The surface we are looking at is almost entirely helical, a mix of hydrophobic and charged side chains on an RNA-binding protein from Candidatus Cloacimonadota, or possibly one domain of it. Covering it is a nanobody of 113 residues.

Here is the target: MKRVGKILEKVIKDLGIYKRFNEQKSLLYWNESVGDRISGKTKPLYAKNGKLIVEVENNVWMNELSFLKPEIIKKINQKIGSNAIDDILFFLKRG

And here is the starting nanobody: QVQLVESGGGLVQPGRSLRLSCAASGYTISDDAMAWYRQAPGKQRELVASINSEGRTLYADSVKGRFTISRDNGKNTVYLQMNSLKPEDTAVYYCNVVLGDYWGQGTQVTVSS

A model of the two together, with the target as the first chain:
Amino acid sequence: MKRVGKILEKVIKDLGIYKRFNEQKSLLYWNESVGDRISGKTKPLYAKNGKLIVEVENNVWMNELSFLKPEIIKKINQKIGSNAIDDILFFLKRG
Amino acid sequence: QVQLVESGGGLVQPGRSLRLSCAASGYTISDDAMAWYRQAPGKQRELVASINSEGRTLYADSVKGRFTISRDNGKNTVYLQMNSLKPEDTAVYYCNVVLGDYWGQGTQVTVSS
């Protein structure tokens, strides 16, 4: 008989792997979600704890992307098939 | 197939109002930001107004206080109310799905005596 603790540990590990996998899909779907024009000015870096980290070319694009953030999150999660991402954090590219 | 059909343009006197409509088919606009652009002869196309999925709006300085963008997601339609029209507002007005990058055919607005 498997002990209840071992079964629970496997479920938690599988849920953690599933969560990490879905978060990583956000990187794959970035270009498709924002279109070629925006993707050419941005670089998704990584995703962790529901947050997608994106490097942005300049302040003009940071302002535009902040305006579009709700739609981008919705499109990314639709493509993932779950609510894996709850925020996008934008950082300026260093020269 | 995605289609955006603008309507409501026309010839009006300065100081009058027009309301533009953009009906979308083949795309659900509630998930995207919507925008109106305009292009006068010999000039670059410029952003007039946009509205995001949460209802936040942005306006070009030249139209602030005179134009209002709104959306009706149930009718899959976006609107531009244009008050206090000036000859400088004369242009073809285009509806745009921002992230989807779809464009309408445009509707002519002419403001003249």
């Amino acid at each position: 008989m498997k002990r209840v603790g071992k079964i629970l540990e496997k479920v938690i590990k599988d849920l953690g792997i599933y969560k990490r996998f879905n978060e990583q899909k956000s990187l794959l779907y970035w270009n498709e979600s924002v279109g070629d024009r925006i993707s050419g000015k941005t670089k998704p870096l990584y995703a962790k704890n529901g947050k997608l980290i994106v490097e942005v070319e300049n302040n003009v694009w940071m302002n535009e992307l902040s305006f579009l953030k709700p739609e981008i999150i919705k499109k990314i999660n639709q493509k993932i098939g779950s609510n894996a991402i709850d925020d996008i954090l934008f950082f300026l590219k260093r020269g | 197939q995605v289609q955006l059909v603008e309507s409501g343009g026309g010839l009006v006197q300065p100081g009058r109002s027009l309301r533009l409509s953009c009906a979308a088919s083949g795309y659900t606009i509630s998930d995207d930001a919507m925008a109106w652009y305009r292009q006068a002869p010999g000039k670059q196309r410029e952003l007039v107004a946009s509205i995001n999925s949460e209802g936040r709006t942005l306006y070009a300085d030249s139209v602030k206080g005179r134009f209002t963008i709104s959306r009706d997601n149930g009718k899959n339609t976006v609107y531009l109310q244009m008050n206090s029209l000036k000859p400088e507002d004369t242009a073809v007005y285009y509806c745009n799905v921002v992230l989807g990058d779809y464009w309408g055919q445009g509707t002519q607005v002419t403001v003249s005596s």

Numbering runs sequentially along each chain and follows no antibody scheme. Every structure, and every rise or fall in binding, comes from computation and has not been checked by experiment.

We begin in the binder's CDR2, with Ile51→Phe and Asn52→Trp. Ile51 only grazes the target's Phe67, while Asn52 rests against that residue and hydrogen-bonds to its backbone. Predicted binding strength for this variant is far lower than for the running best, our starting design. No reliable pose emerges, so we can only suspect that two large rings crowd the site.

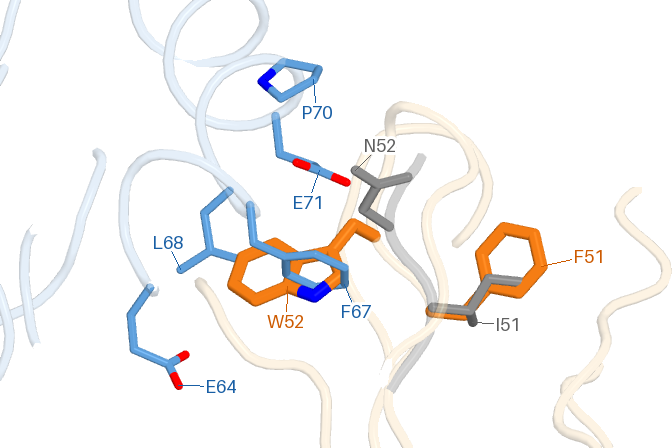
Asn52→Trp and Ile51→Phe are laid onto the earlier pose near the target's Phe67, Pro70 and Glu71, with old side chains gray, new ones orange and target residues blue. The close-ups each come from a single predicted structure, whose polar contacts are dashed; a bond that most other predictions lack is treated as absent in the text.

Round two pairs Asp31→Asn in CDR1 with Ser53→Val in CDR2. Asp31 forms a salt bridge with the target's Lys74, and Ser53 hydrogen-bonds to the target's Glu71 through both backbone and side chain. Put simply, the pair is predicted to make this binder stick much less tightly. The model cannot place it with confidence. A charge and a hydroxyl disappear together, and either loss could matter.

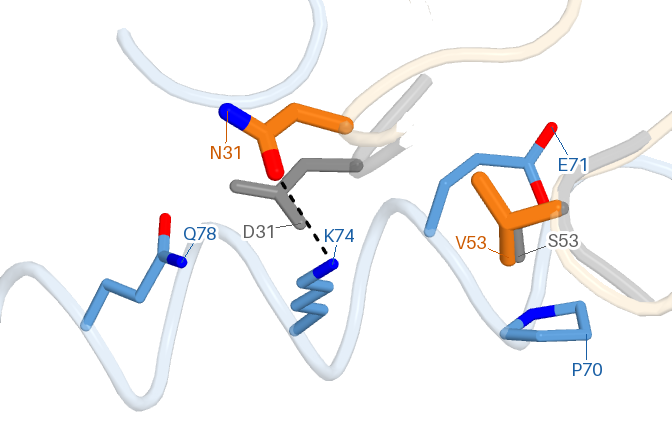
Asp31→Asn and Ser53→Val are shown with the target's Glu71 and Lys74.

Round three brings Tyr27→Asp and Asp31→Phe, both in CDR1. Tyr27 brushes the target's Lys75, and Asp31 has its salt bridge to Lys74. Bearing these substitutions, the binder is expected to bind far less strongly, again without a dependable pose. Losing that salt bridge may contribute, though Asp31 has not been changed alone.

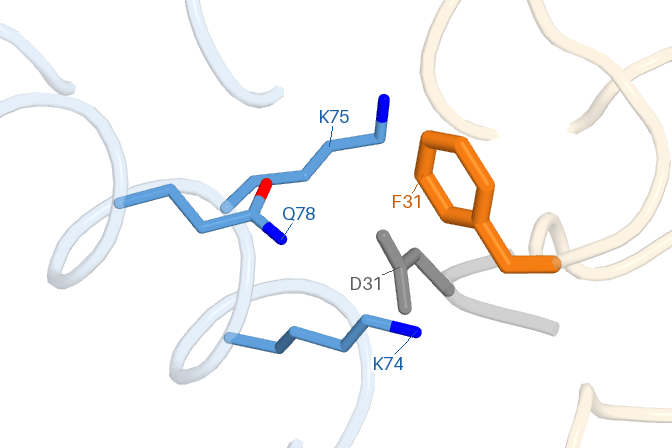
Asp31→Phe is shown beside the target's Lys74, Lys75 and Gln78.

Next comes Ala33→Pro in CDR1, where the alanine lightly touches the target's Phe67, Leu68 and Glu71. Introduced into this binder, it is a large predicted setback. Proline restricts the backbone, which this version of the binder may not accommodate, but we have no trustworthy pose to inspect.

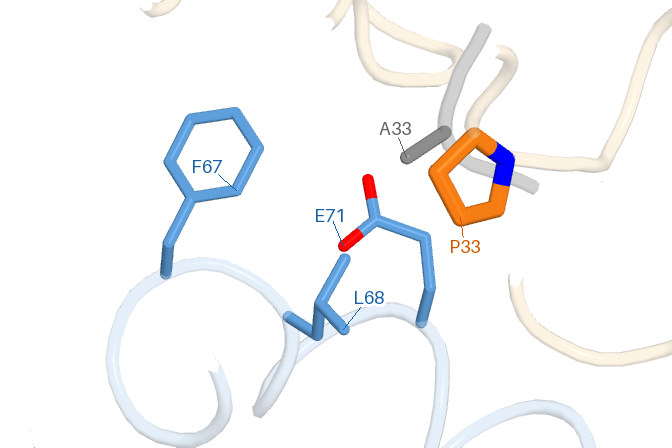
Ala33→Pro is shown with the target's Phe67, Leu68 and Glu71.

Round five is Ser30→Gly, at a CDR1 position that scarcely reaches the target's Lys74. Computed binding strength is far below that of the running best, and the placement is uncertain. So faint a contact does not explain this, although glycine might loosen the loop.

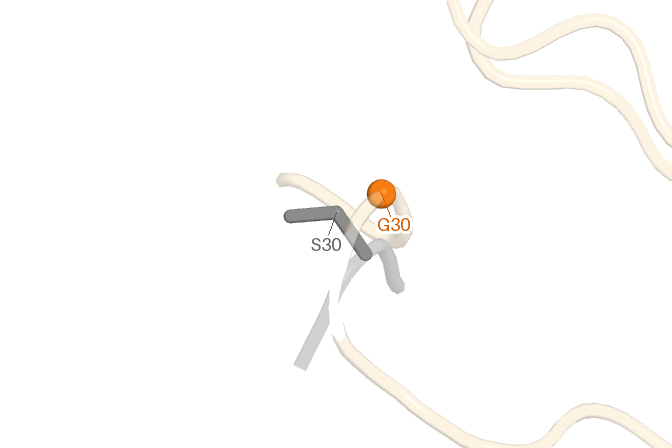
Ser30→Gly is shown with no target residue close enough to draw.

Round six tries Leu58→Lys in CDR2, where the leucine lies against the target's Phe67. This mutation is predicted to make the binder stick more tightly. The lysine keeps the Phe67 contact and adds a salt bridge to the target's Glu64. It probably suits the spot because its hydrocarbon stem can cover the ring while its charged tip reaches a polar partner. This becomes the running best.

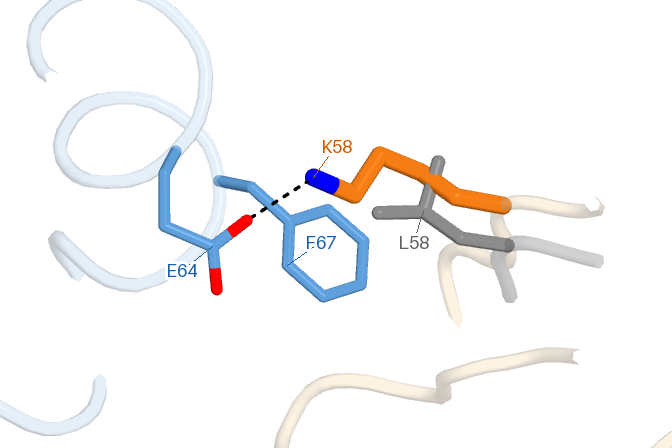
Leu58→Lys is shown with the target's Glu64 and Phe67.

Round seven combines Asn52→Arg with Val98→Ile in CDR3. Asn52 holds the target's Phe67 and its backbone, and Val98 sits against the target's Leu68. With both substitutions, the modelled binder binds with about unchanged strength. Arginine keeps the hydrogen bond and extends to the target's Pro70 and Glu71, while isoleucine stays on Leu68. However, the binder's Tyr27 loses a hydrogen bond to the target's Lys75, and its Glu54 leaves Pro70 and approaches the like-charged Glu71. Gains and losses may cancel, and neither mutation is kept.

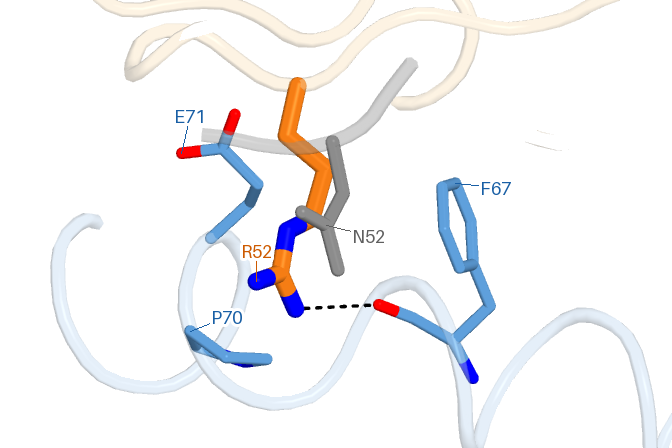
Asn52→Arg is shown with the target's Phe67, Pro70 and Glu71.

Now we try Ser53→Tyr alone, replacing the serine that hydrogen-bonds twice to the target's Glu71. The calculation makes this a major setback for binding, with no convincing pose. Tyrosine has a hydroxyl too, but at the end of a large ring, presumably too far out to do the serine's job.

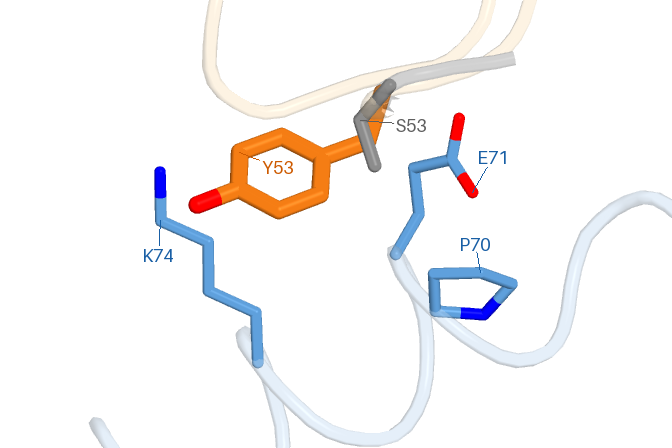
Ser53→Tyr is shown near the target's Pro70, Glu71 and Lys74.

Round nine returns to Ala33→Pro, now with Lys58 present and the alanine just brushing the target's Leu68 and Glu71. Predicted binding is much weaker than for the running best. The proline does settle against both residues, but CDR2 loses contacts: Ser50 with the target's Phe67, Asn52 with that residue's backbone, and Glu54 with the target's Pro70. In this setting, the local gain seems to come at the neighbouring loop's expense.

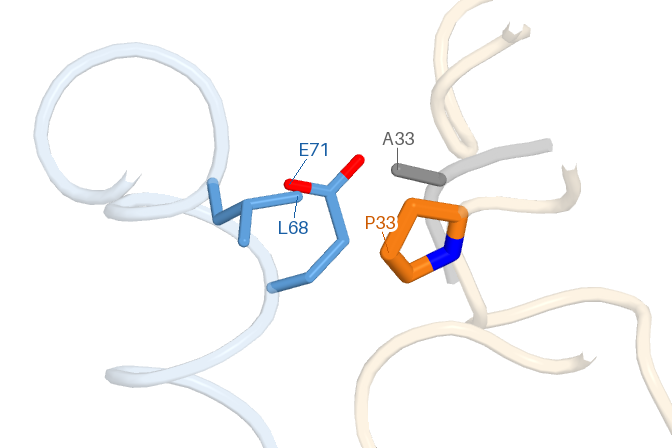
Ala33→Pro is shown beside the target's Leu68 and Glu71.

Round ten is Glu54→Tyr, at the CDR2 position resting on the target's Pro70. We get a binder that is expected to stick less tightly. Tyrosine rests on Pro70 as well and finds no new partner, so the contacts leave the decline unexplained.

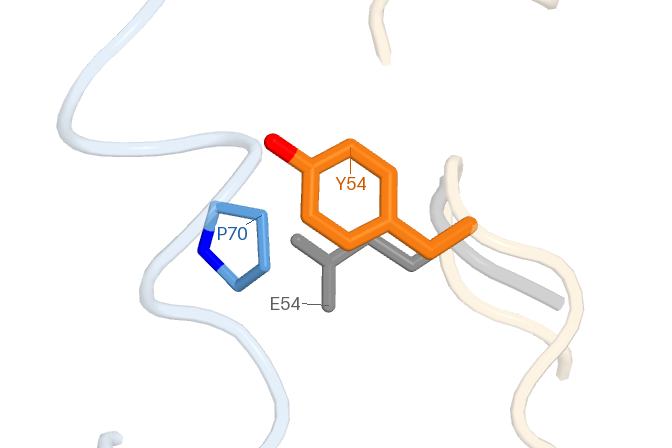
Glu54→Tyr is shown with the target's Pro70.

Round eleven joins Asn52→Arg to Gly100→Lys in CDR3. Asn52 has its hold on the target's Phe67, and Gly100 has no lasting contact. Carrying this pair, the binder is predicted to bind more strongly. Arg52 preserves that hold and adds the target's Pro70. The binder's framework Tyr37 gains a hydrogen bond to the target's Arg37, and Lys58 gains one to the backbone of the target's Asn63.

Those bonds may outweigh the costs, for Tyr27 and Glu54 change as in round seven, and Lys100 lies near another positive charge, the target's Lys79. We cannot credit either mutation alone, and both enter the running best.

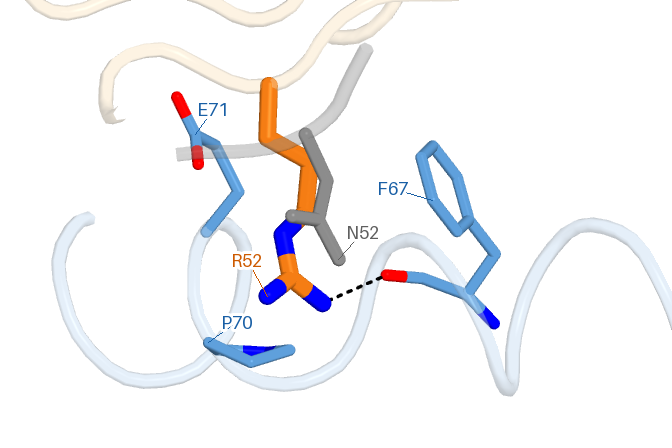
Asn52→Arg is shown against the target's Phe67, Pro70 and Glu71.

Round twelve makes Arg52→Asn and Arg56→Ile. Both CDR2 arginines lie on the target's Phe67, and Arg52 also bonds to its backbone and reaches Pro70. Together, the mutations are a severe setback for computed binding. The replacements still touch Phe67, the backbone bond survives, and Glu54 returns to Pro70, but the hydrogen bonds just gained by Tyr37 and Lys58 vanish. The arginines may help seat the whole binder, though their roles cannot be separated here.

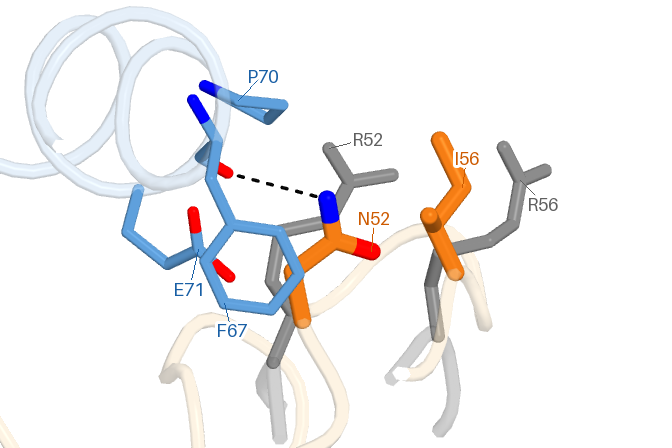
Arg52→Asn and Arg56→Ile are shown with the target's Phe67, Pro70 and Glu71.

In round thirteen we have Asp32→Gln in CDR1 and Ser53→Asn. Asp32 forms a salt bridge with the target's Lys75, and Ser53 has its two bonds to Glu71. Binding strength in the model falls far below the running best. Glutamine offers Lys75 only a neutral hydrogen bond, and asparagine touches Glu71 but bonds only through its backbone. Staying polar is apparently not enough at one or both positions.

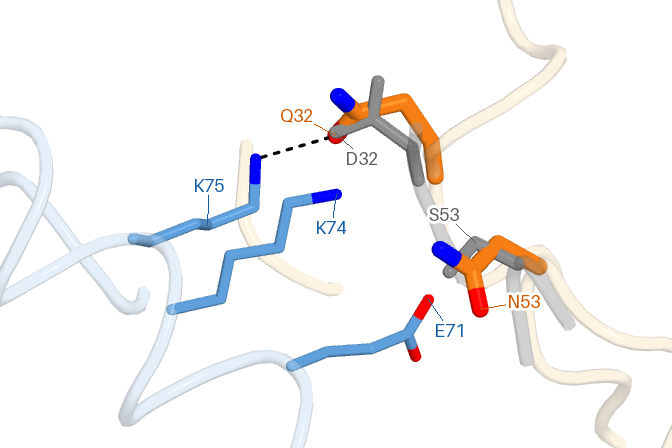
Ser53→Asn and Asp32→Gln are shown with the target's Glu71, Lys74 and Lys75.

Round fourteen couples Ser53→Glu with Leu99→Met in CDR3. Ser53 bonds to the target's Glu71, while Leu99 nestles against the target's Val34, Glu71 and Ile72 and makes a backbone-to-backbone hydrogen bond with Gly35. The pair is predicted to make the binder stick far less tightly, and no credible pose results. Glutamate could repel Glu71, and methionine could fit less snugly than leucine.

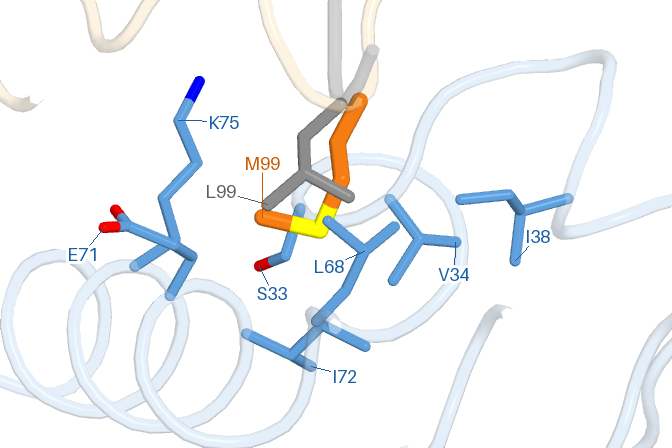
Leu99→Met is shown among the target's Val34, Leu68, Glu71 and Ile72.

Round fifteen changes only the binder's salt-bridge partner for the target's Lys75, with Asp32→Tyr. With this substitution, the binder is expected to bind much less strongly. Tyrosine lies against the lysine but cannot pair with its charge. Farther off, the target's Arg37 loses both a hydrogen bond to the binder's Tyr37 and a salt bridge to its Asp101. This suggests that the aspartate at 32 steadies more than its own corner.

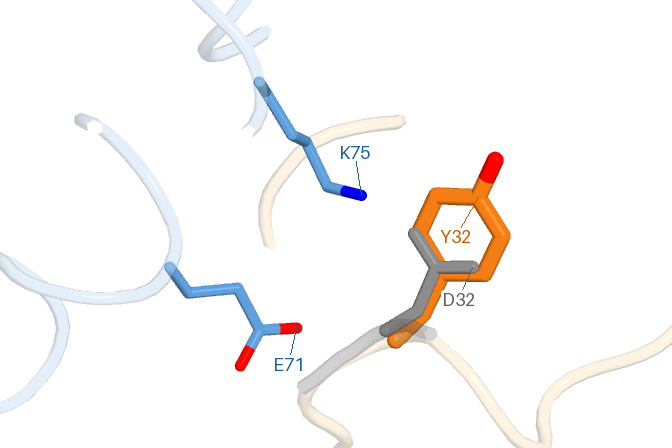
Asp32→Tyr is shown with the target's Glu71 and Lys75.

Round sixteen tries Ala33→Pro with Arg52 and Lys100 in place, and with the alanine now resting on the target's Glu71. Introduced into this binder, it is a predicted improvement, and we keep it. Proline touches both Leu68 and Glu71 on the target, as in round nine, but this time no contacts are lost elsewhere. Perhaps the two intervening mutations seat the binder so that the rigid ring fits without disturbing CDR2.

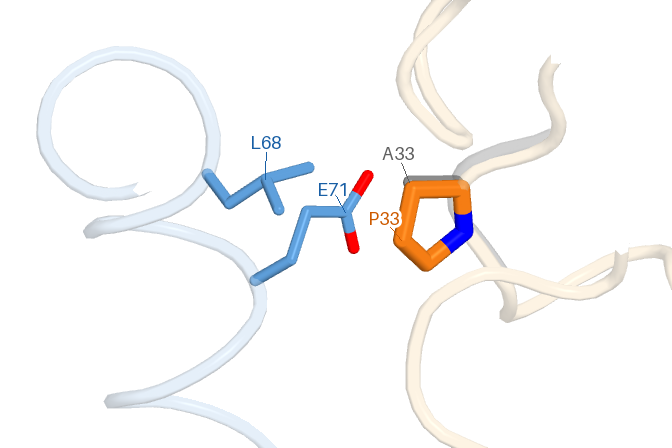
Ala33→Pro is shown next to the target's Leu68 and Glu71.

That gives us the best design overall, carrying Ala33→Pro, Asn52→Arg, Leu58→Lys and Gly100→Lys. Its predicted binding is far better than at the start, though confidence in the modelled interface is only moderate.

Here is its sequence: QVQLVESGGGLVQPGRSLRLSCAASGYTISDDPMAWYRQAPGKQRELVASIRSEGRTKYADSVKGRFTISRDNGKNTVYLQMNSLKPEDTAVYYCNVVLKDYWGQGTQVTVSS

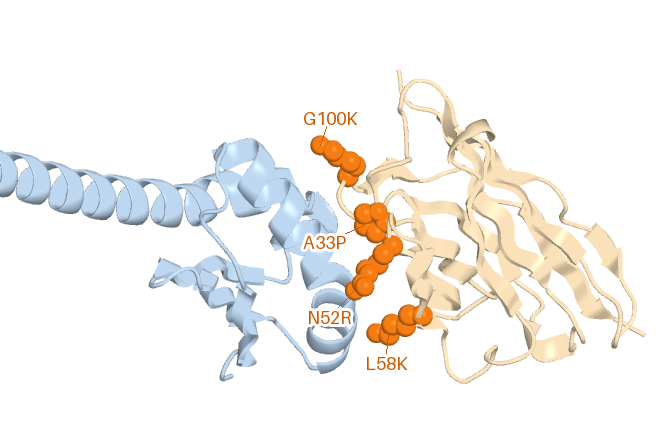
The final complex is shown with the target pale blue, the binder pale orange and the side chains that differ from the start as orange spheres.

So what does this target want? The predictions favor covering its Phe67 with long side chains that end in a positive charge, here the binder's Arg52, Arg56 and Lys58, with 52 and 58 also bonding to the target's backbone. They favor a small hydroxyl, Ser53, for the target's Glu71, and a negative charge, Asp32, for its Lys75. The binder's Leu99 supplies hydrophobic contact with the target's Val34 and Ile72, and the framework joins in, with Tyr37 and Trp103 on the target's Arg37 and Leu47 on its Glu64.

The same predictions argue against enlarging Ser53, removing the charge at 32, loosening CDR1 with glycine at 30, or putting aromatic rings into the CDR positions tried here. And they favor proline at binder position 33 only once Arg52 and Lys100 are present, so a mutation has to be judged in the binder that will carry it.